Antibody replacements against an IPExxxVDY family protein

The target is an IPExxxVDY family protein from Bacteroidota, or possibly one domain of it: MSAKITLDFVAYSDIAVLAVCAPMRDYRFIWHINNDLQYSFAQEPPFSWFHKKLKADYEFALFTCPNHEDIVILSNRNENVLLVPKLATVDFFIVFTDSADPKEVALWKNTLQKIQGVTLITQLQGKQLDDFQTILSDIEAQETERKKAEKQERKGF

The starting antibody Fv, with heavy (H:) and light (L:) chains each numbered sequentially and target residues left unprefixed: VH: QVQLQQSGAEVKKPGESLKISCEASGYSFRSYVMGWVRQMPGKGLEWMGIIYPELGDIRYSPPFQGQVTITADRSITTAYLEWSSLKASDTAMYYCARVKLSFGNRVYVPWGQGTLVTVSS VL: DIQMTQSPDSLAVSLGERATINCESSQTLLRSLINSNFLAWYQQKPGQPPKLLISWADSRYSGVPDRFSGSGSGTSFTLTISSLQAEDVAVYYCQQTLQEPSTFGQGTRLEIK

Predicted starting complex, target first:
Amino acid sequence: MSAKITLDFVAYSDIAVLAVCAPMRDYRFIWHINNDLQYSFAQEPPFSWFHKKLKADYEFALFTCPNHEDIVILSNRNENVLLVPKLATVDFFIVFTDSADPKEVALWKNTLQKIQGVTLITQLQGKQLDDFQTILSDIEAQETERKKAEKQERKGF
Amino acid sequence: QVQLQQSGAEVKKPGESLKISCEASGYSFRSYVMGWVRQMPGKGLEWMGIIYPELGDIRYSPPFQGQVTITADRSITTAYLEWSSLKASDTAMYYCARVKLSFGNRVYVPWGQGTLVTVSS
Amino acid sequence: DIQMTQSPDSLAVSLGERATINCESSQTLLRSLINSNFLAWYQQKPGQPPKLLISWADSRYSGVPDRFSGSGSGTSFTLTISSLQAEDVAVYYCQQTLQEPSTFGQGTRLEIK
């Protein structure tokens, strides 16, 4: 019942989020990131998010990169369903969980703007960032529960 | 948000083995990249080595190659520094630091509190 | 390996005055494609671990006071404290962050004059 309350998104400091409008499939966007920025993002198992308004669970794509534990890429779309409906034109989020060095975020934004098909990139601020942080807390809670289950199975000796 | 907790101070004799630890806390989708730095009493910072646990790549500065072993346990996000046979010259403060990679840059932040290792007869 | 040399080895500066610490690398730290220098500065107060002040040669890390600034490019870099405070007494290190081994300068001890 209370497993979710052991993780609090507000315990994160110096988080940054780039909202990317790029009307293309996720594998194409990720290919550009890996090719142009020389990263190795790969898809993780998707996460389920209960959409309060739609009253259903939907799966959204999640991408991570080896040895870059502070960056996650999320899709805002699952077919016609949005992770963040108030940001309907956003296709991808780039989440920096340690953004205390603003140069990194600026380099990402400047490089992504050069990708053909990227139409707009904004950094979430204020209420938009606060609302998004609730979603991050839920993603983090799901990941923590999965890690606990894996650790418990390894101790099943 | 990432915090590093190192194991406690050690007092050892020459020839004894030792394994000290650096545990990362805080949420992460991936294992942390970790570096080790030595500071001998009254001296500056010396880069010892780095471990990239996702690919299993470990790199040492030449003076430390073959002198210590760096390992990690990716499931609990802990890095280790190990000696099979300590020498008095190993007396130093040992720091771990999380290495944040960004466009190939290697930014050391945060640092652990340090583990003082004293080796004397 | 890239050698990092700091100057001076120590300096004494009056409260409120400017302190300047230099760092030179044996090879360029500039990656021209991203127009960025792979150089960091650290502060180490007595009895404490090092603390990151500046990355990318000139990018102040979050929570670092405005009086700290970094400048320089290529092989020559400077850390400046514009108005020295008592709490700035420490040893300062530069580090090249371009390649491994990711070597440090020998350190510069800063004291109140």

All structures and binding outcomes here are computer predictions, not measurements.

1. Q: What do H:K100L and L:I34L do to affinity? A: They sharply reduce it, by prediction. In CDR-H3, H:K100 forms salt bridges with D70 and E104 and hydrogen-bonds to the D98 backbone, while L:I34 in CDR-L1 only grazes L107. The mutant cannot be placed reliably. Losing the positive charge between two acids is the likelier cause, though neither replacement is tested alone.

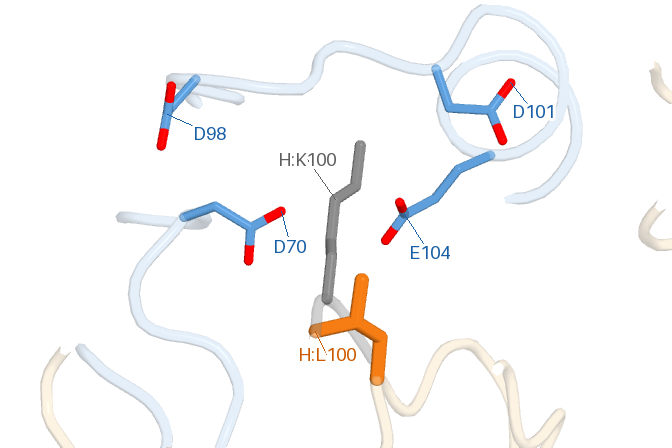
H:K100L near D70, D98 and E104, with the old side chain gray, the new one orange and target residues blue. Only one of the repeated predictions is pictured each time, with dashes for its possible hydrogen bonds; some don't hold up in repeat predictions, and the text doesn't count them.

2. Q: What is the predicted effect of H:L101H with L:Y61F? A: Decline, and a steep one. H:L101 in CDR-H3 rests against N67 and H68, and L:Y61 in CDR-L2 against A100 and D101. One replacement adds a polar ring and the other removes a hydroxyl. With no dependable model of the complex, their effects cannot be separated.

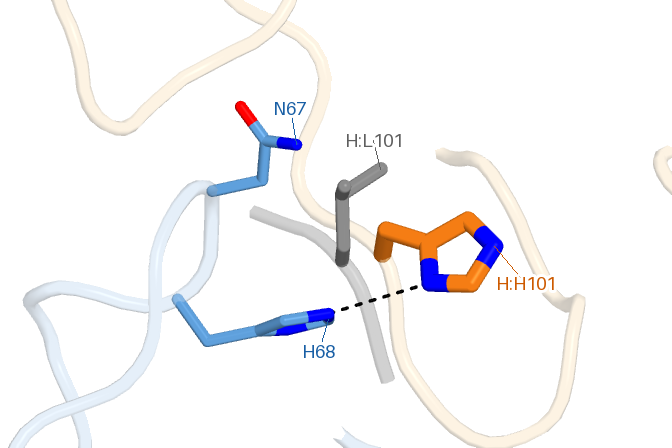
H:L101H beside N67 and H68.

3. Q: After H:Y52F and L:S62N, does the antibody bind more or less avidly? A: Much less, the model suggests. H:Y52 in CDR-H2 lies against N67, and L:S62 in CDR-L2 touches A100, sharing a backbone hydrogen bond with it. The lost hydroxyl or the bulkier asparagine could matter, but the mutant's position is too uncertain to tell.

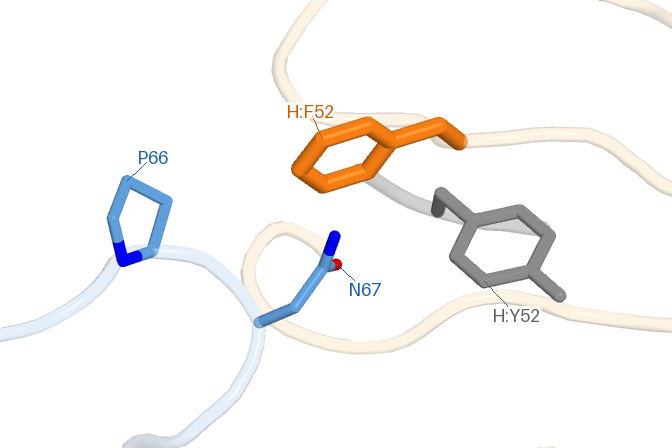
H:Y52F beside P66 and N67.

4. Q: How do H:F103P and L:S62A affect affinity? A: Predicted affinity falls greatly, and no convincing complex emerges. H:F103 in CDR-H3 sits against hydrophobic L37, L107 and W108, and its backbone hydrogen-bonds to Y39. Proline lacks both the aromatic ring and a backbone NH, making it the stronger suspect, although L:S62A also trims a side chain against A100.

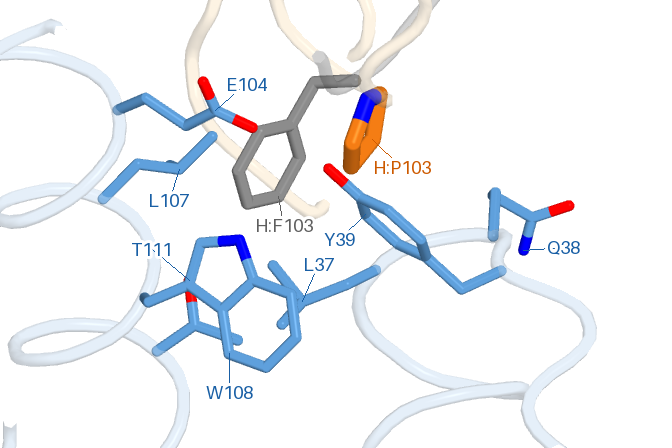
H:F103P among L37, Y39, L107 and W108.

5. Q: What word sums up H:L55E with L:S102P? A: Decline, predicted to be large. H:L55 in CDR-H2 just brushes N67, and L:S102 in CDR-L3 has no lasting target contact, so contacts explain little of why the docking becomes uncertain. Glutamate may be unwelcome near this acidic surface, or proline may distort its loop.

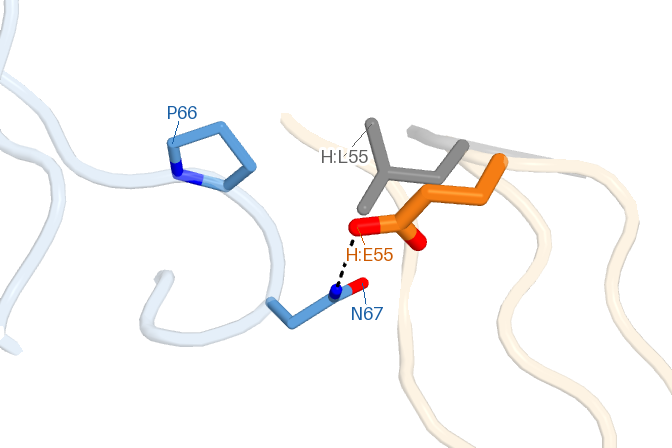
H:L55E near P66 and N67.

6. Q: Does L:F38N make binding tighter or looser? A: Far looser, by prediction, with no reliable placement on the target. This CDR-L1 phenylalanine has no persistent target contact to lose. Its ring may support neighboring binding loops in a way that small, polar asparagine cannot.

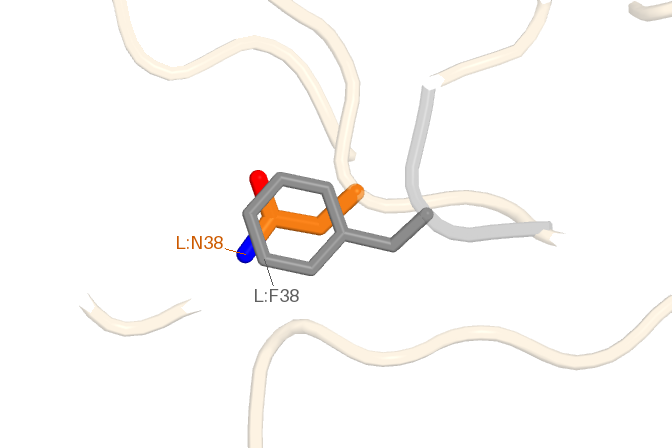
L:F38N, with no target residue close enough to draw.

7. Q: What does L:S102L do to affinity? A: It raises predicted affinity, and this mutant becomes the template. Neither serine nor leucine at this CDR-L3 position keeps contact with the target. Elsewhere, H:E54 gains a backbone hydrogen bond to N67, while H:R30 loses its packing against C65 and P66. The benefit is presumably indirect, and these contacts do not clearly account for it.

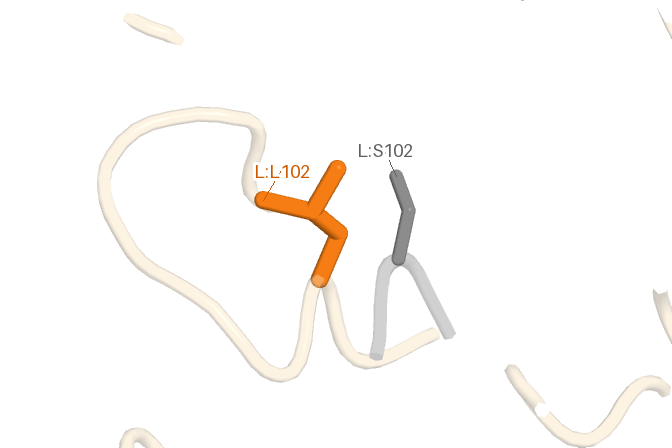
L:S102L, with no target residue within drawing range.

8. Q: What follows from H:R30M? A: Decline, a severe one in the prediction. In the template, this CDR-H1 arginine hydrogen-bonds to the C65 backbone and lies along E69. Methionine is long too, but lacks the charge and hydrogen-bond donors that probably suit this acidic loop. The mutant finds no trustworthy binding position.

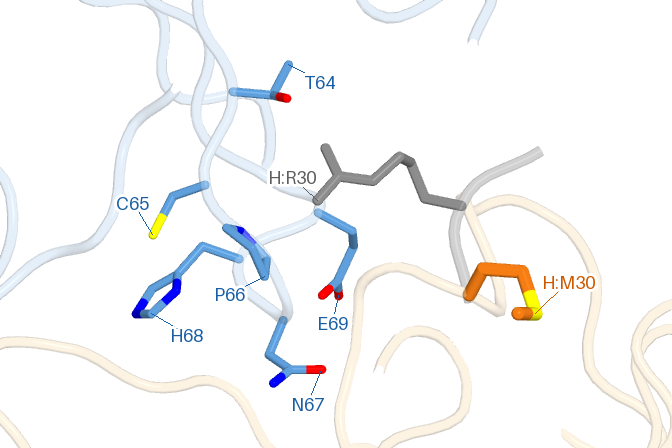
H:R30M laid onto the template's pose, beside the target loop from T64 to E69.

9. Q: Is binding more or less avid after H:L101S? A: Much less avid, the model suggests, and the complex is poorly defined. The template's leucine presses against H68. Serine is probably too small to supply that packing.

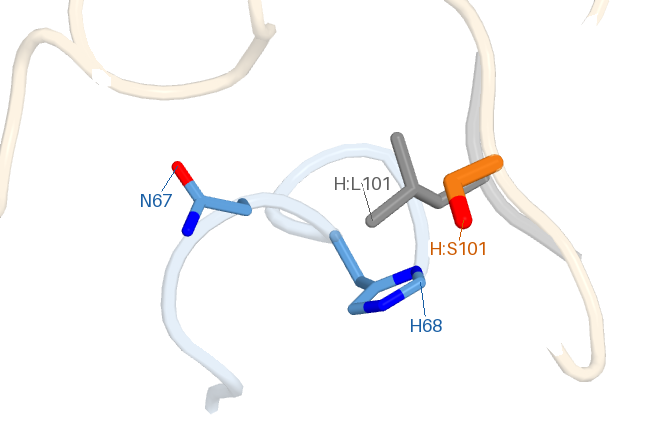
H:L101S beside N67 and H68.

10. Q: What happens to affinity with H:S31N and L:W56Y? A: It is predicted to drop steeply. H:S31 in CDR-H1 only skims E69, whereas L:W56 in CDR-L2 hydrogen-bonds to D101 and covers K103 and L107 on a target helix. Tyrosine may not manage both jobs, but the pairing and the lack of a credible complex leave that unproven.

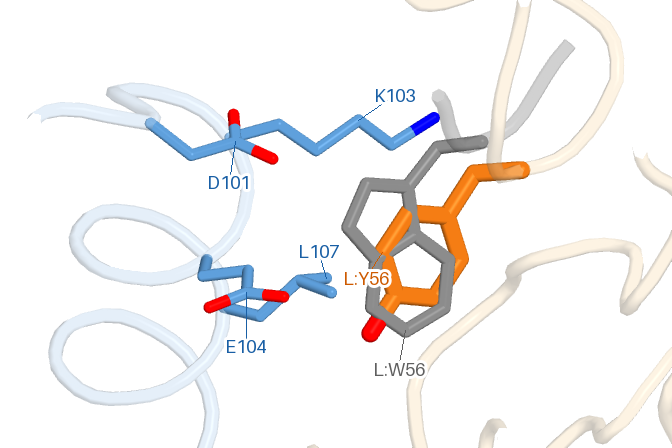
L:W56Y near D101, K103 and L107.

11. Q: What change in binding comes from H:Y32K with H:E54N? A: None to speak of, by prediction, so the template stays. Lysine at H:32 in CDR-H1 lies against E69 as tyrosine does. Asparagine at H:54 in CDR-H2 keeps the P66 contact and one hydrogen bond to N67, but loses the other and the packing there. The antibody shifts: H:R30 gains a salt bridge with E143 and a hydrogen bond to the E69 backbone, while L:Y61 and L:S62 leave A100. Gains and losses appear to cancel.

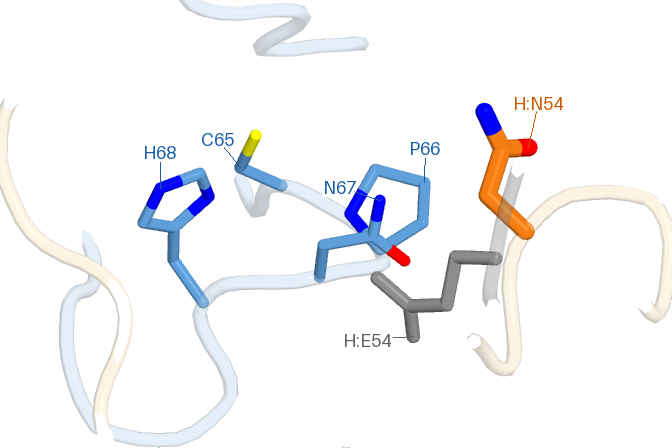
H:E54N beside P66 and N67.

12. Q: Does H:L101Y strengthen or weaken binding? A: It greatly weakens predicted binding, leaving the docking unresolved. Tyrosine puts a large ring where leucine meets H68. Taken with the serine and histidine mutants, this suggests the site prefers a medium-sized aliphatic side chain.

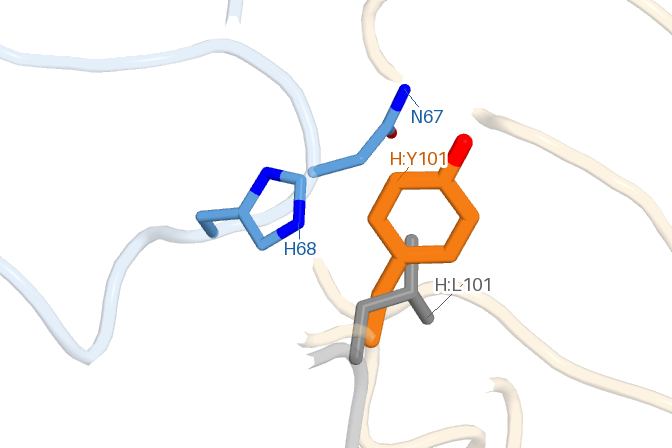
H:L101Y beside N67 and H68.

13. Q: What do H:Y32P and L:I34V do to affinity? A: They raise it in the model, and both enter the template. Proline retains the E69 contact and may stiffen CDR-H1, while valine settles against L107, which isoleucine only grazes. H:F29 gains contact with E143, and hydrogen bonds form from H:Q1 to S99 and from the H:S28 backbone to K147. Hydrogen bonds from H:E54 to N67 and H:K100 to D98 are lost, as is the L:Y61 contact with A100. Neither replacement can be credited alone.

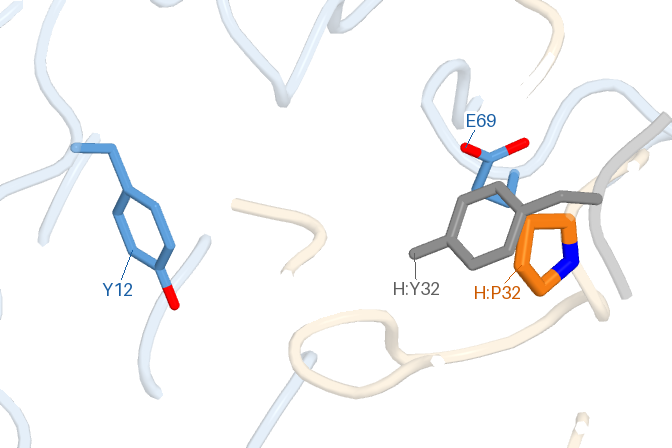
H:Y32P near Y12 and E69.

14. Q: What verdict describes H:L101I with L:L33F? A: Improvement, as predicted, and both are carried into the template. Isoleucine keeps the packing against H68, though the backbone hydrogen bond leucine makes to it in the preceding template disappears. In CDR-L1, phenylalanine at L:33 reaches L37, where leucine has no stable contact. The added hydrophobic contact is a plausible source of the gain, but is not tested separately.

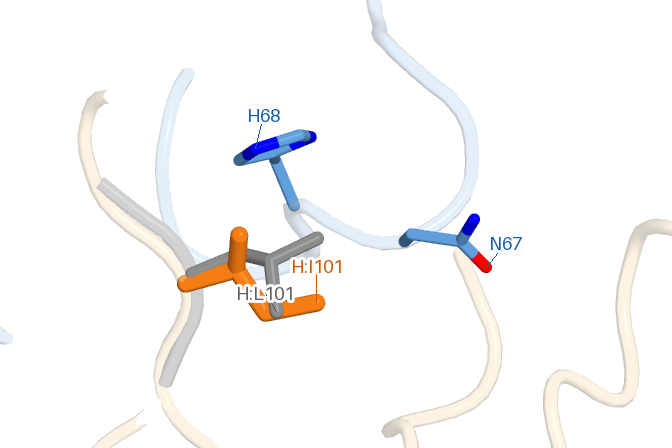
H:L101I beside N67 and H68.

15. Q: After H:I58T and H:I101E, is binding more or less avid? A: Less avid, the model suggests. H:58 in CDR-H2 stays clear of the target either way. Glutamate at H:101 trades packing on H68 for a backbone hydrogen bond, and may be ill suited so near the target's acids. L:S55 and L:Y61 gain contacts with Y12, but the H:K100 salt bridge to E104 and the L:S59 hydrogen bond to D101 break. Either replacement could contribute.

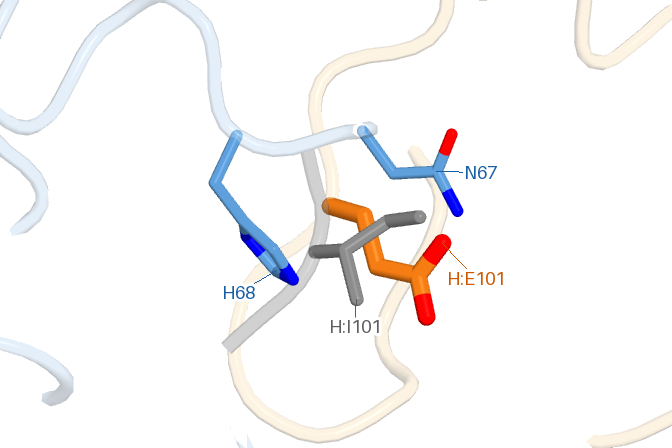
H:I101E beside N67 and H68.

16. Q: How does affinity respond to H:S102N and L:S59R? A: It falls sharply in the prediction. Asparagine in CDR-H3 keeps serine's contact with E104 and adds a hydrogen bond. Arginine in CDR-L2, however, gives up serine's hydrogen bond to D101 and lands against positively charged K103. The H:K100 salt bridge to E104, the L:S55 hydrogen bond to D101 and the H:P32 contact with E69 also go. Charge repulsion is a likely factor, though asparagine may share the blame.

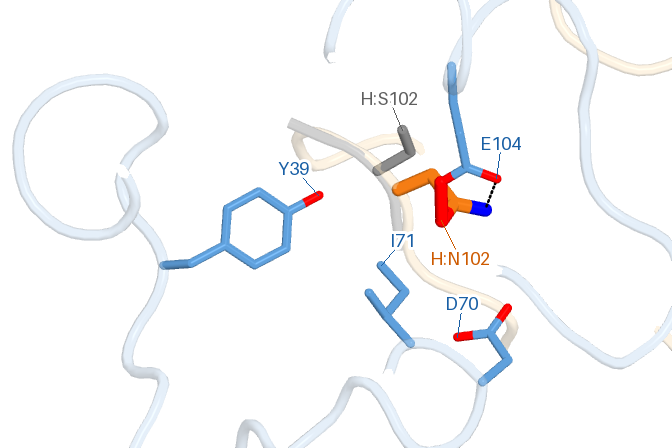
H:S102N near Y39, D70 and E104.

17. Q: What is the effect of H:Y27K with L:S62A? A: Negligible, by prediction, so neither is kept. In CDR-H1, H:Y27 only brushes E69, whereas lysine touches V10 and Y12, hydrogen-bonds to the V10 backbone and forms a salt bridge with E140. Perhaps offsetting this, H:S28 exchanges its E140 and K147 contacts for one with E69, which H:V2 leaves. Alanine at L:62 preserves both the packing and the backbone hydrogen bond with A100, pointing to H:F103P as the main problem in mutant 4.

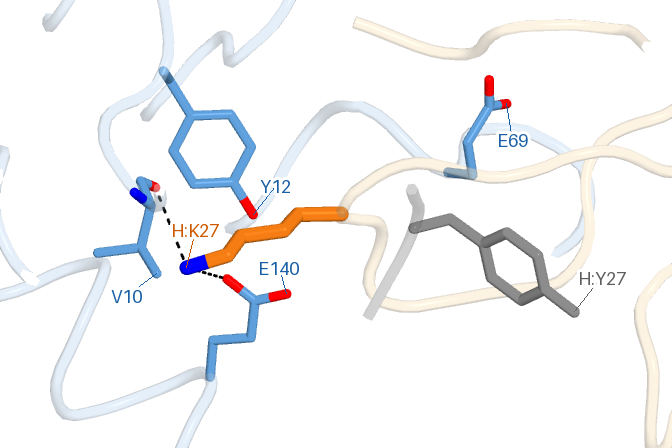
H:Y27K near V10, Y12, E69 and E140.

The best design overall is mutant 14, which carries H:Y32P, H:L101I, L:L33F, L:I34V and L:S102L. It is predicted to bind far better than the starting antibody, with a confidently modelled interface.

Its sequence is: VH: QVQLQQSGAEVKKPGESLKISCEASGYSFRSPVMGWVRQMPGKGLEWMGIIYPELGDIRYSPPFQGQVTITADRSITTAYLEWSSLKASDTAMYYCARVKISFGNRVYVPWGQGTLVTVSS VL: DIQMTQSPDSLAVSLGERATINCESSQTLLRSFVNSNFLAWYQQKPGQPPKLLISWADSRYSGVPDRFSGSGSGTSFTLTISSLQAEDVAVYYCQQTLQEPLTFGQGTRLEIK

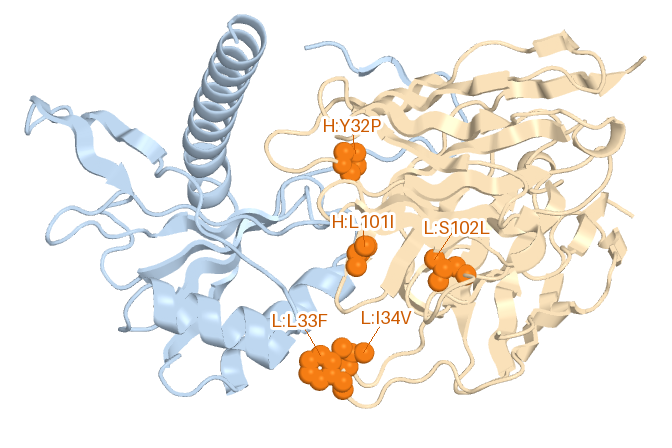
The final complex, with the target pale blue, the antibody pale orange and side chains that differ from the start as orange spheres.

The predictions favor positive charges facing the target's acids: H:R30 at E44, H:R98 at E69, D70 and D98, and H:K100 at D70 and E104. They also favor aromatic anchors, with H:F103 against L37, L107 and W108, and H:F29 against L62, V72 and I139, although H:F29 is never varied. L:F33 and L:V34 extend the hydrophobic cover over L37 and L107, and leucine or isoleucine suits H:101 beside H68. Around D101, the models favor L:W56 and small hydrogen-bonding serines at L:55 and L:59, with L:D58 pairing with K103.

The predictions argue against neutralizing H:R30 or H:K100, putting proline at H:103, bringing a positive charge up to K103, or making H:101 small, aromatic or acidic, though several of these lessons rest on paired replacements. Residues away from the target deserve care as well, since the models favor phenylalanine at L:38 and leucine at L:102 without any lasting contact from either.